Biochemist: The target is an ABC-type transport auxiliary lipoprotein component domain-containing protein from Alcaligenaceae: MKMRSAFLVLTLALAGCGVGRVGTPPSVFDLGADLRPALQLPARAPIALAYTSVPALSDSGIIWRVGDSAAPKSYATYRWASSPSDLVRQRLTERLSRQGPVLGERVNGQTPQLQVQLQQFEQVFAPDGASSQGRVVLQAVLVNGHKVLGQTRIAVQAPAPTQDAAGGVAALRQATDDAADQLAQWLATALPSAG

The starting nanobody, numbered sequentially rather than by an antibody scheme, is: QVQLQESGGGLVQAGGSLRLSCAGSGRIEDFNIVAWFRQAPGKEREFVSSINLIDDITVYRDSVKGRFTIARDNAANAVYLQMNSLKPEDTAVYYCAAHDFERGRMYWGQGTQVTVSS

Predicted complex (target, then binder):
């Protein structure tokens, strides 16, 4: 085989490499593995989880805001692997399950129902842009039959280690785990003693 | 590489006014926040004012509220800090900073000296 023929094949390969110039897909994040140790809480009876979120959190945008601005934005080049609603539901189910079963629906009329709404899930920058927090807000109501056993609003923040999407994700992971732990602690006090 | 440049500093008597300008090599609209900071000799740099370039919401350090006004000028591709009723304690080097959250970068100007004599 002559050198000229091998060179022609290589040249065509280089030309072919330039044909499929497609934009880079957005980088994707989730909340990572649940590596935080379980809280030391008493075992509990099964509960049913009824979970919703505000509509904005059914999209996969990574939401950020400056201070109290009413103009939230999403990162252009980063997205969640699934919606914040789904990511948080999965993490809450996983962490609450460490004290007892968490069911998708009630087994019978005696099963308490924990009603949770995810209300806020975003990175909040200080007005100078030099720092930010991951903010998570949950509303929770515990019911059994027709009786409300308790309600609470859990609002947590965690500092972002970097002022970008990756920093916001790290902060939101920590804030979600903090919120799940506060919900587990609250649930333990709101449920009747296991007998 | 984005470069920011401040101008409009100088010497002024107490009660006077100065207008600082912050301009960059790129479009100011491509940033998320533009902020002014200041640093007096031997002191930590402190926040003065910011403007959110999405909705023009402004924030001020308490000690400058009512005296300083931050605003953007799209035609000039710049952000201004109007400083009225200046006091000797306003004496500092003033820095413009712009933040690009997508790239995770804050860009700084070189600073401009403001000196307020009594």
């Amino acid at each position: 085989m002559k050198m000229r023929s091998a060179f022609l094949v290589l040249t065509l390969a280089l030309a072919g490499c330039g044909v499929g110039r497609v934009g880079t897909p957005p980088s994707v994040f989730d909340l990572g593995a649940d590596l935080r140790p379980a809280l030391q809480l008493p075992a509990r009876a099964p509960i049913a989880l009824a979970y919703t979120s505000v509509p904005a959190l059914s999209d996969s945008g990574i939401i950020w805001r400056v201070g109290d601005s009413a103009a939230p934005k999403s990162y252009a080049t980063y997205r969640w692997a699934s919606s914040p609603s789904d990511l948080v539901r999965q993490r809450l189910t996983e962490r609450l399950s460490r004290q007892g079963p968490v069911l998708g629906e009630r087994v019978n009329g005696q099963t308490p129902q924990l009603q949770v709404q995810l209300q806020q899930f975003e990175q909040v920058f200080a007005p100078d842009g030099a720092s930010s927090q991951g903010r998570v807000v949950l509303q929770a109501v515990l019911v059994n039959g027709h009786k409300v056993l308790g309600q609470t609003r859990i609002a947590v923040q965690a500092p972002a280690p970097t002022q970008d999407a990756a920093g916001g994700v790290a902060a939101l992971r920590q804030a979600t785990d903090d919120a799940a732990d506060q919900l587990a602690q609250w649930l333990a006090t709101a449920l009747p003693s296991a007998g | 590489q984005v470069q920011l440049q401040e101008s409009g500093g100088g010497l002024v008597q107490a009660g006077g006014s100065l207008r600082l300008s912050c301009a960059g090599s790129g479009r100011i609209e491509d940033f998320n926040i533009v902020a002014w900071f200041r640093q007096a000799p031997g002191k930590e740099r402190e926040f003065v004012s910011s403007i959110n370039l999405i909705d023009d919401i402004t924030v001020y350090r308490d000690s400058v509220k009512g005296r300083f006004t931050i605003a953007r000028d799209n035609a000039a591709n710049a952000v201004y800090l109007q400083m009225n009723s200046l006091k000797p304690e306003d004496t500092a080097v003033y820095y413009c900073a712009a933040h690009d959250f997508e790239r995770g970068r804050m860009y700084w100007g070189q600073g401009t000296q403001v000196t307020v004599s009594s």

How does it sit?

Structural biologist: Its CDR1 and CDR2 meet the target's strand residues Trp64 and Val66, while CDR3 reaches the target's Tyr75–Thr77 loop, Phe125 and Gly129. Framework Phe37 and Phe47 rest against target Asp128. All structures and binding effects here are predictions, not experimental findings.

Biochemist: What does His99Asn do in CDR3?

Structural biologist: Computed binding goes down sharply. Histidine hydrogen-bonds to the backbone of target Gly129 and lies against it and Gln163. With asparagine, no reliable pose emerges; perhaps the shorter amide cannot replace the ring's reach and packing.

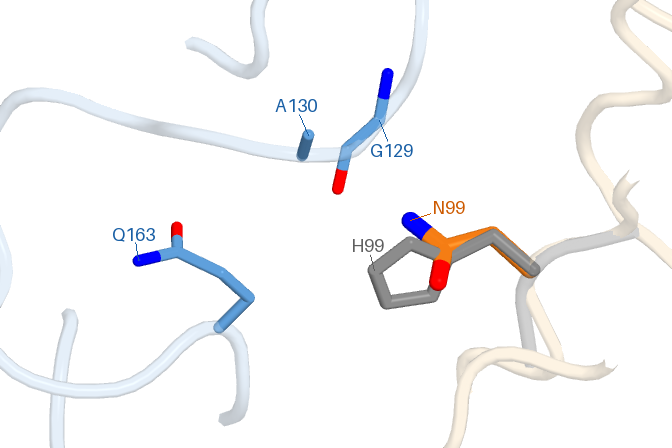
His99Asn near target Gly129, Ala130 and Gln163, with the old side chain gray, the new orange and target residues blue. Only one of the repeated predictions is pictured each time, with dashes for its possible hydrogen bonds; the text follows the consensus of the predictions, so the two can differ.

Biochemist: And Asn52Leu in CDR2?

Structural biologist: It ranks better and becomes the incumbent. Asparagine touches target Val66; leucine also reaches Trp64, and a nonpolar side chain plausibly suits that greasy pair. Nearby, binder Asp55 trades its hydrogen bond to target Ser69 for a salt bridge with Lys73.

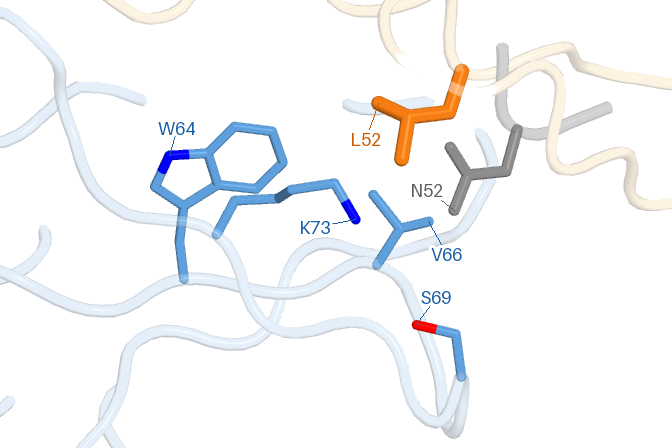
Asn52Leu with target Trp64, Val66, Ser69 and Lys73.

Biochemist: Ala35His in CDR1 with Val59Ile in CDR2?

Structural biologist: The pair comes out behind in the prediction. Alanine only grazes target Asp128, whereas histidine hydrogen-bonds to the backbone there and at Pro127. Isoleucine keeps valine's Pro127 contact. But binder His99 loses its hydrogen bond to target Gly129, and binder Phe101 its packing there, so the new bonds may come at CDR3's expense.

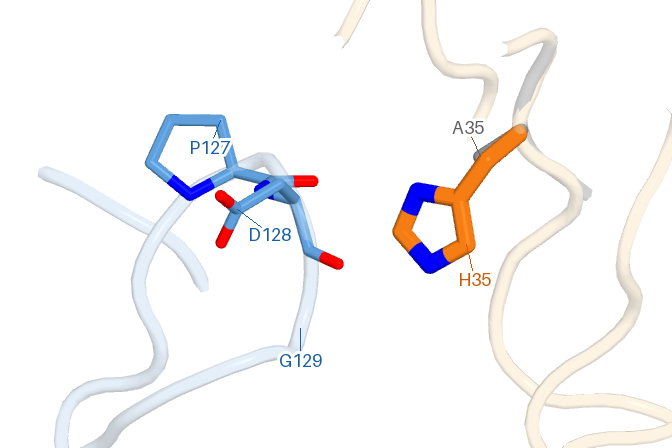
Ala35His with target Pro127, Asp128 and Gly129.

Biochemist: What about Ser50Met in CDR2 and Phe101Asp in CDR3?

Structural biologist: That variant ranks far worse, with no dependable pose. Serine hydrogen-bonds to the target's Pro127 backbone, which methionine's side chain is ill equipped to do. Aspartate puts a charge where phenylalanine lies against target Trp64, Phe125 and Gly129. Either could be responsible.

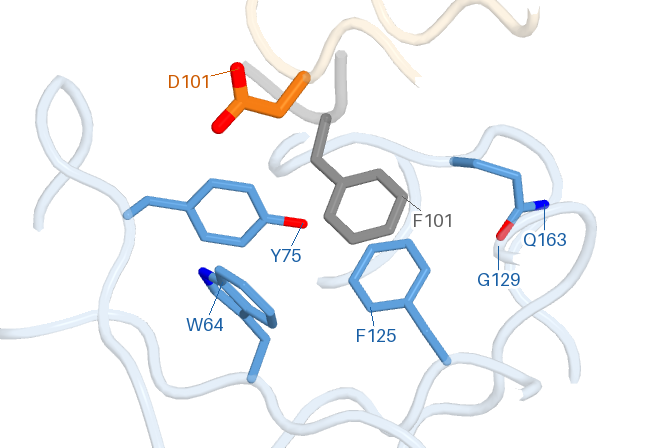
Phe101Asp near target Trp64, Tyr75, Phe125, Gly129 and Gln163.

Biochemist: Ile57Ala in CDR2 with Glu102Pro in CDR3?

Structural biologist: It is far inferior by the score. Isoleucine only brushes target Ser69 and Ala71, but glutamate hydrogen-bonds to target Ala76, Thr77 and Tyr78. Proline lacks both the carboxylate and a backbone NH. The nanobody docks differently, with proline at target Arg89 and Gln90 and alanine near Arg98.

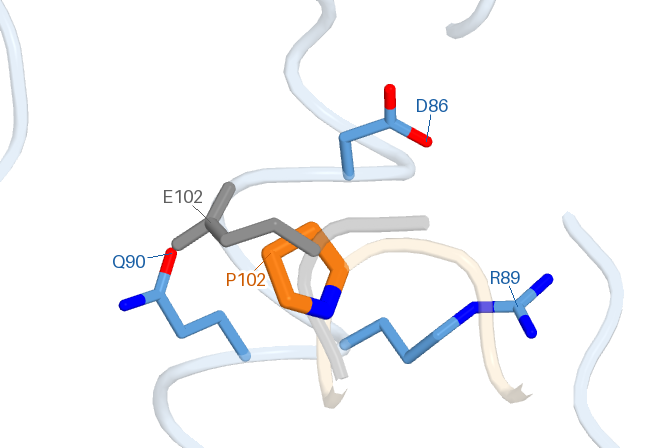
Glu102Pro with target Asp86, Arg89 and Gln90.

Biochemist: How do Asn32Asp and Ile33Leu fare in CDR1?

Structural biologist: They come out ahead in the prediction and join Leu52 in the incumbent. Asparagine skims target Trp64; aspartate packs against it and forms a salt bridge with Lys73. Leucine touches target Val66 more lightly than isoleucine does. The charge pairing is a plausible explanation, though neither substitution is isolated.

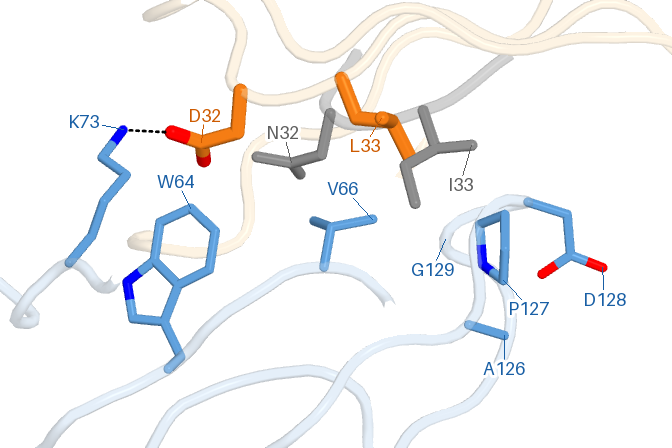
Asn32Asp and Ile33Leu with target Trp64, Val66, Lys73 and the Ala126–Gly129 loop.

Biochemist: Leu52Asp together with His99Ser?

Structural biologist: Computed binding drops steeply. Leucine's packing on target Val66 disappears, as do histidine's bonds to the target's Asp128 and Gly129 backbone. The pose shifts, and neither replacement holds a stable contact. Aspartate probably suits the nonpolar surface poorly, and serine may be too short.

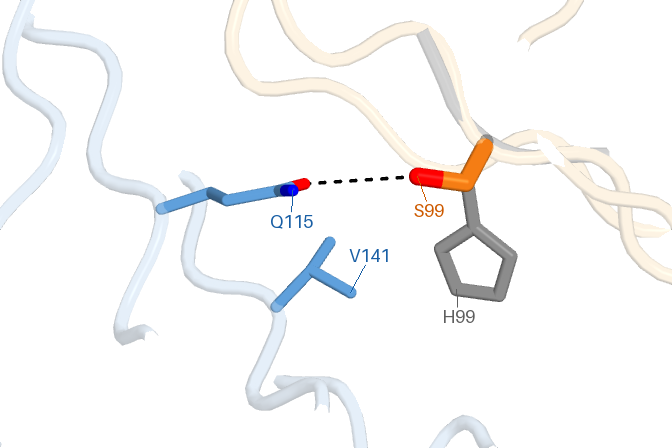
His99Ser with target Gln115 and Val141.

Biochemist: Ile57Ser with Met106Gln, in CDR3?

Structural biologist: This variant is superior by the score, so both substitutions carry forward. Serine makes less contact with target Ser69 than isoleucine, and neither residue at 106 engages the target steadily. Binder Leu33 and Asp55 gain packing on target Val66 and Ala71, respectively, but the substituted residues' own contacts don't explain the gain.

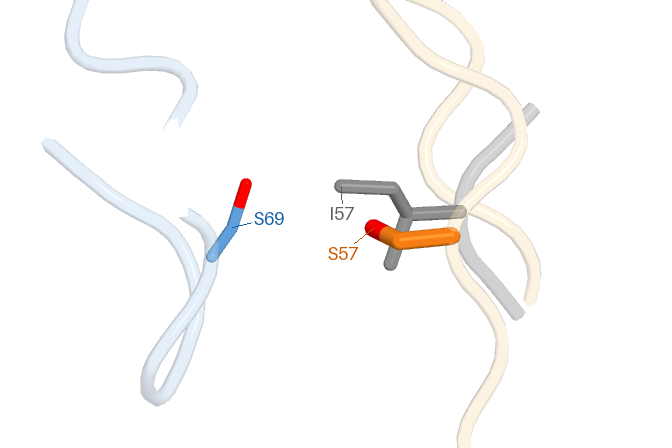
Ile57Ser beside target Ser69.

Biochemist: What happens with Leu52Thr and Phe101Met?

Structural biologist: They rank about level with the incumbent, which stays. Threonine retains leucine's contact with target Val66, presumably through its methyl group. Methionine keeps phenylalanine's contacts with target Trp64 and Phe125 but misses Gly129, suggesting that a flexible nonpolar chain can stand in for the ring.

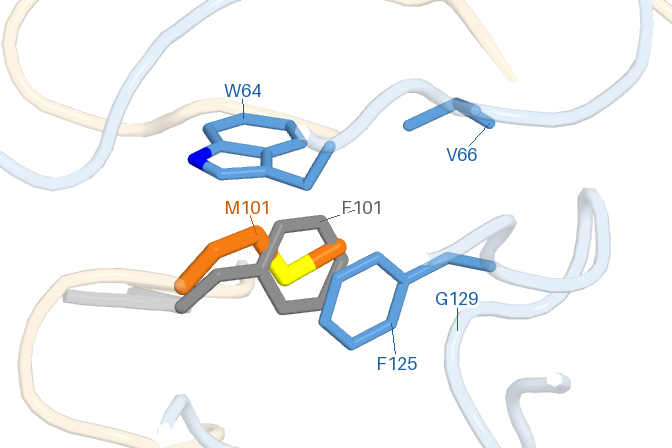
Phe101Met with target Trp64, Val66, Phe125 and Gly129.

Biochemist: And Leu52Thr with Glu102Met?

Structural biologist: That pairing falls far behind in the prediction. Threonine again touches target Val66. Methionine packs against target Tyr75 and Ala76 but loses glutamate's hydrogen bonds to the Ala76 and Thr77 backbone and the Thr77 side chain. Binder His99 also loses its bond to target Gly129. Since threonine is tolerated alongside Met101, suspicion falls on Glu102Met.

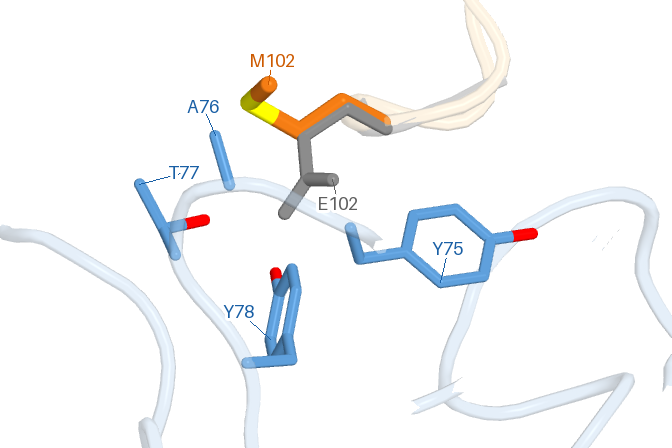
Glu102Met with target Tyr75, Ala76, Thr77 and Tyr78.

Biochemist: Leu52Val with Glu102Arg?

Structural biologist: It ranks much worse. Valine preserves the contact with target Val66, but arginine only grazes target Thr77 and Tyr78. That loop seems to want a hydrogen-bond acceptor like glutamate, and arginine's side chain is a donor.

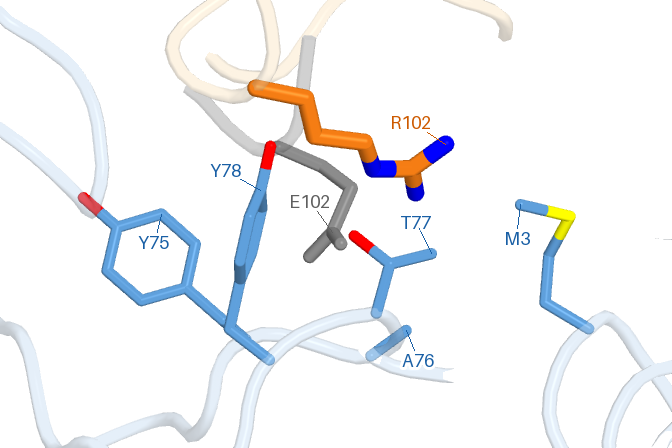
Glu102Arg with target Met3, Tyr75, Ala76, Thr77 and Tyr78.

Biochemist: Leu33Ile with Glu102Lys?

Structural biologist: Computed binding goes far down, and the placement becomes uncertain. Isoleucine already packs against target Val66 in earlier designs, so the likelier cause is lysine, whose amine cannot accept the bonds glutamate receives from target Ala76 and Thr77.

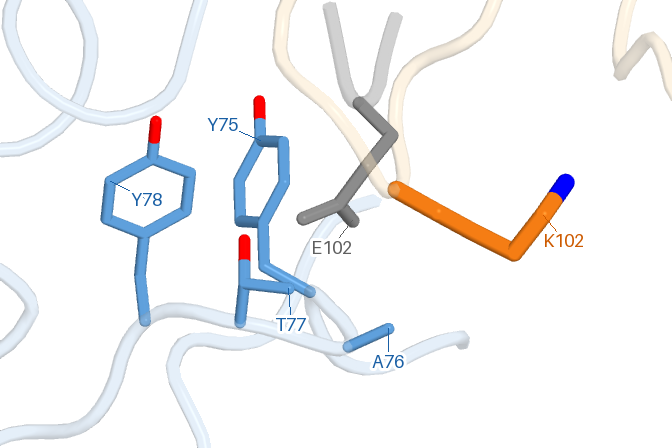
Glu102Lys with target Tyr75, Ala76, Thr77 and Tyr78.

Biochemist: What about Phe101Tyr alone?

Structural biologist: It is markedly inferior by the score. Tyrosine still meets target Trp64 and Phe125 but loses Gly129, and the pose shifts. Binder Asp32 leaves target Trp64 and Lys73, and binder Leu33 leaves Val66. The site may have no room or partner for the added hydroxyl.

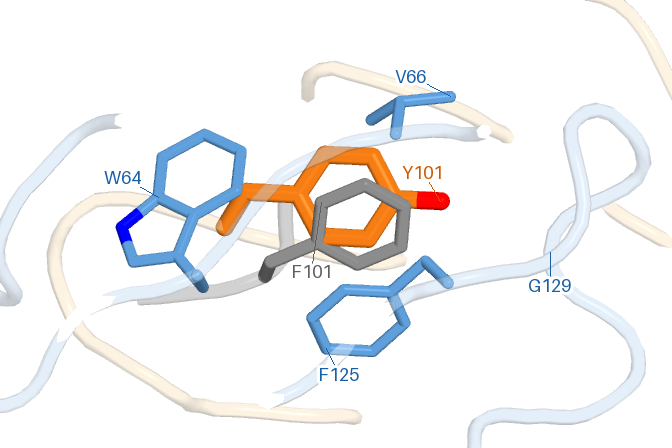
Phe101Tyr with target Trp64, Val66, Phe125 and Gly129.

Biochemist: Asp55Arg with Phe101His?

Structural biologist: This ranks far below the incumbent, without a trustworthy pose. Aspartate hydrogen-bonds to target Ser69 and touches Ala71; arginine would bring bulk and positive charge near target Lys73. Histidine offers a more polar ring to target Trp64 and Phe125. Their effects cannot be separated.

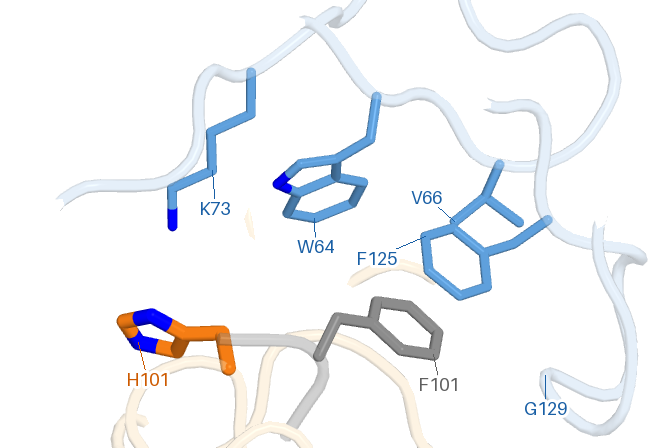
Phe101His near target Trp64, Val66, Lys73, Phe125 and Gly129.

Biochemist: And Leu33Ile with Phe101Glu?

Structural biologist: The variant comes out far behind in the prediction, and no convincing pose forms. Isoleucine is a mild change beside target Val66. Replacing phenylalanine with a charge against target Trp64 and Phe125 is probably the greater cost.

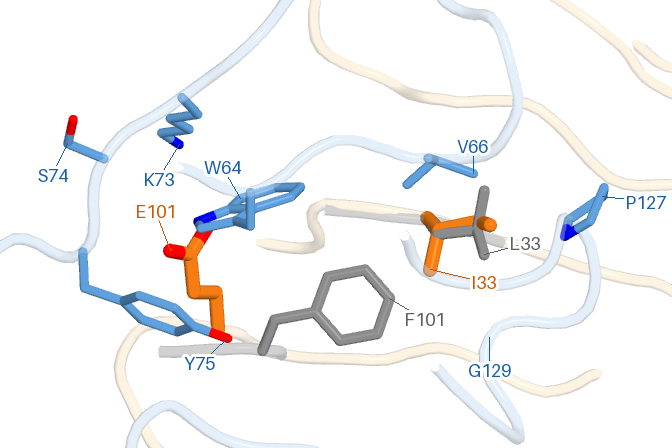
Leu33Ile and Phe101Glu near target Trp64, Val66, Lys73–Tyr75, Pro127 and Gly129.

Biochemist: Which design is best overall?

Structural biologist: The one carrying Asn32Asp, Ile33Leu, Asn52Leu, Ile57Ser and Met106Gln. It ranks far better than the start, with a confidently predicted interface. Its sequence is: QVQLQESGGGLVQAGGSLRLSCAGSGRIEDFDLVAWFRQAPGKEREFVSSILLIDDSTVYRDSVKGRFTIARDNAANAVYLQMNSLKPEDTAVYYCAAHDFERGRQYWGQGTQVTVSS

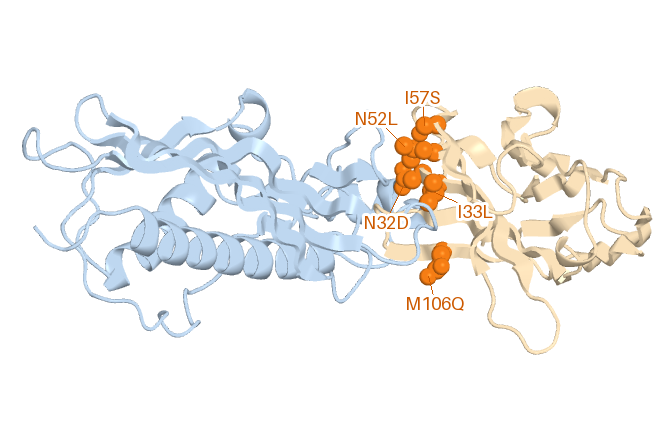
The whole complex, with the target pale blue, the binder pale orange and side chains that differ from the start as orange spheres.

Biochemist: So what does this target want?

Structural biologist: The predictions favor three CDR3 anchors: His99 bonding to the target's Asp128–Gly129 backbone, nonpolar Phe101 against target Trp64 and Phe125, and Glu102 accepting hydrogen bonds from target Ala76 and Thr77. Around them, they favor leucine at binder position 52 against target Val66, and the pairing of Asp32, near target Lys73, with Leu33. Binder Ser50 and Asp55 retain hydrogen bonds to target Pro127 and Ser69, though neither is tested alone.

Methionine at binder position 101 with threonine at 52 is tolerated. The predictions argue against shortening His99, putting polar or charged groups at 101, or replacing Glu102, although much of that evidence comes from paired substitutions.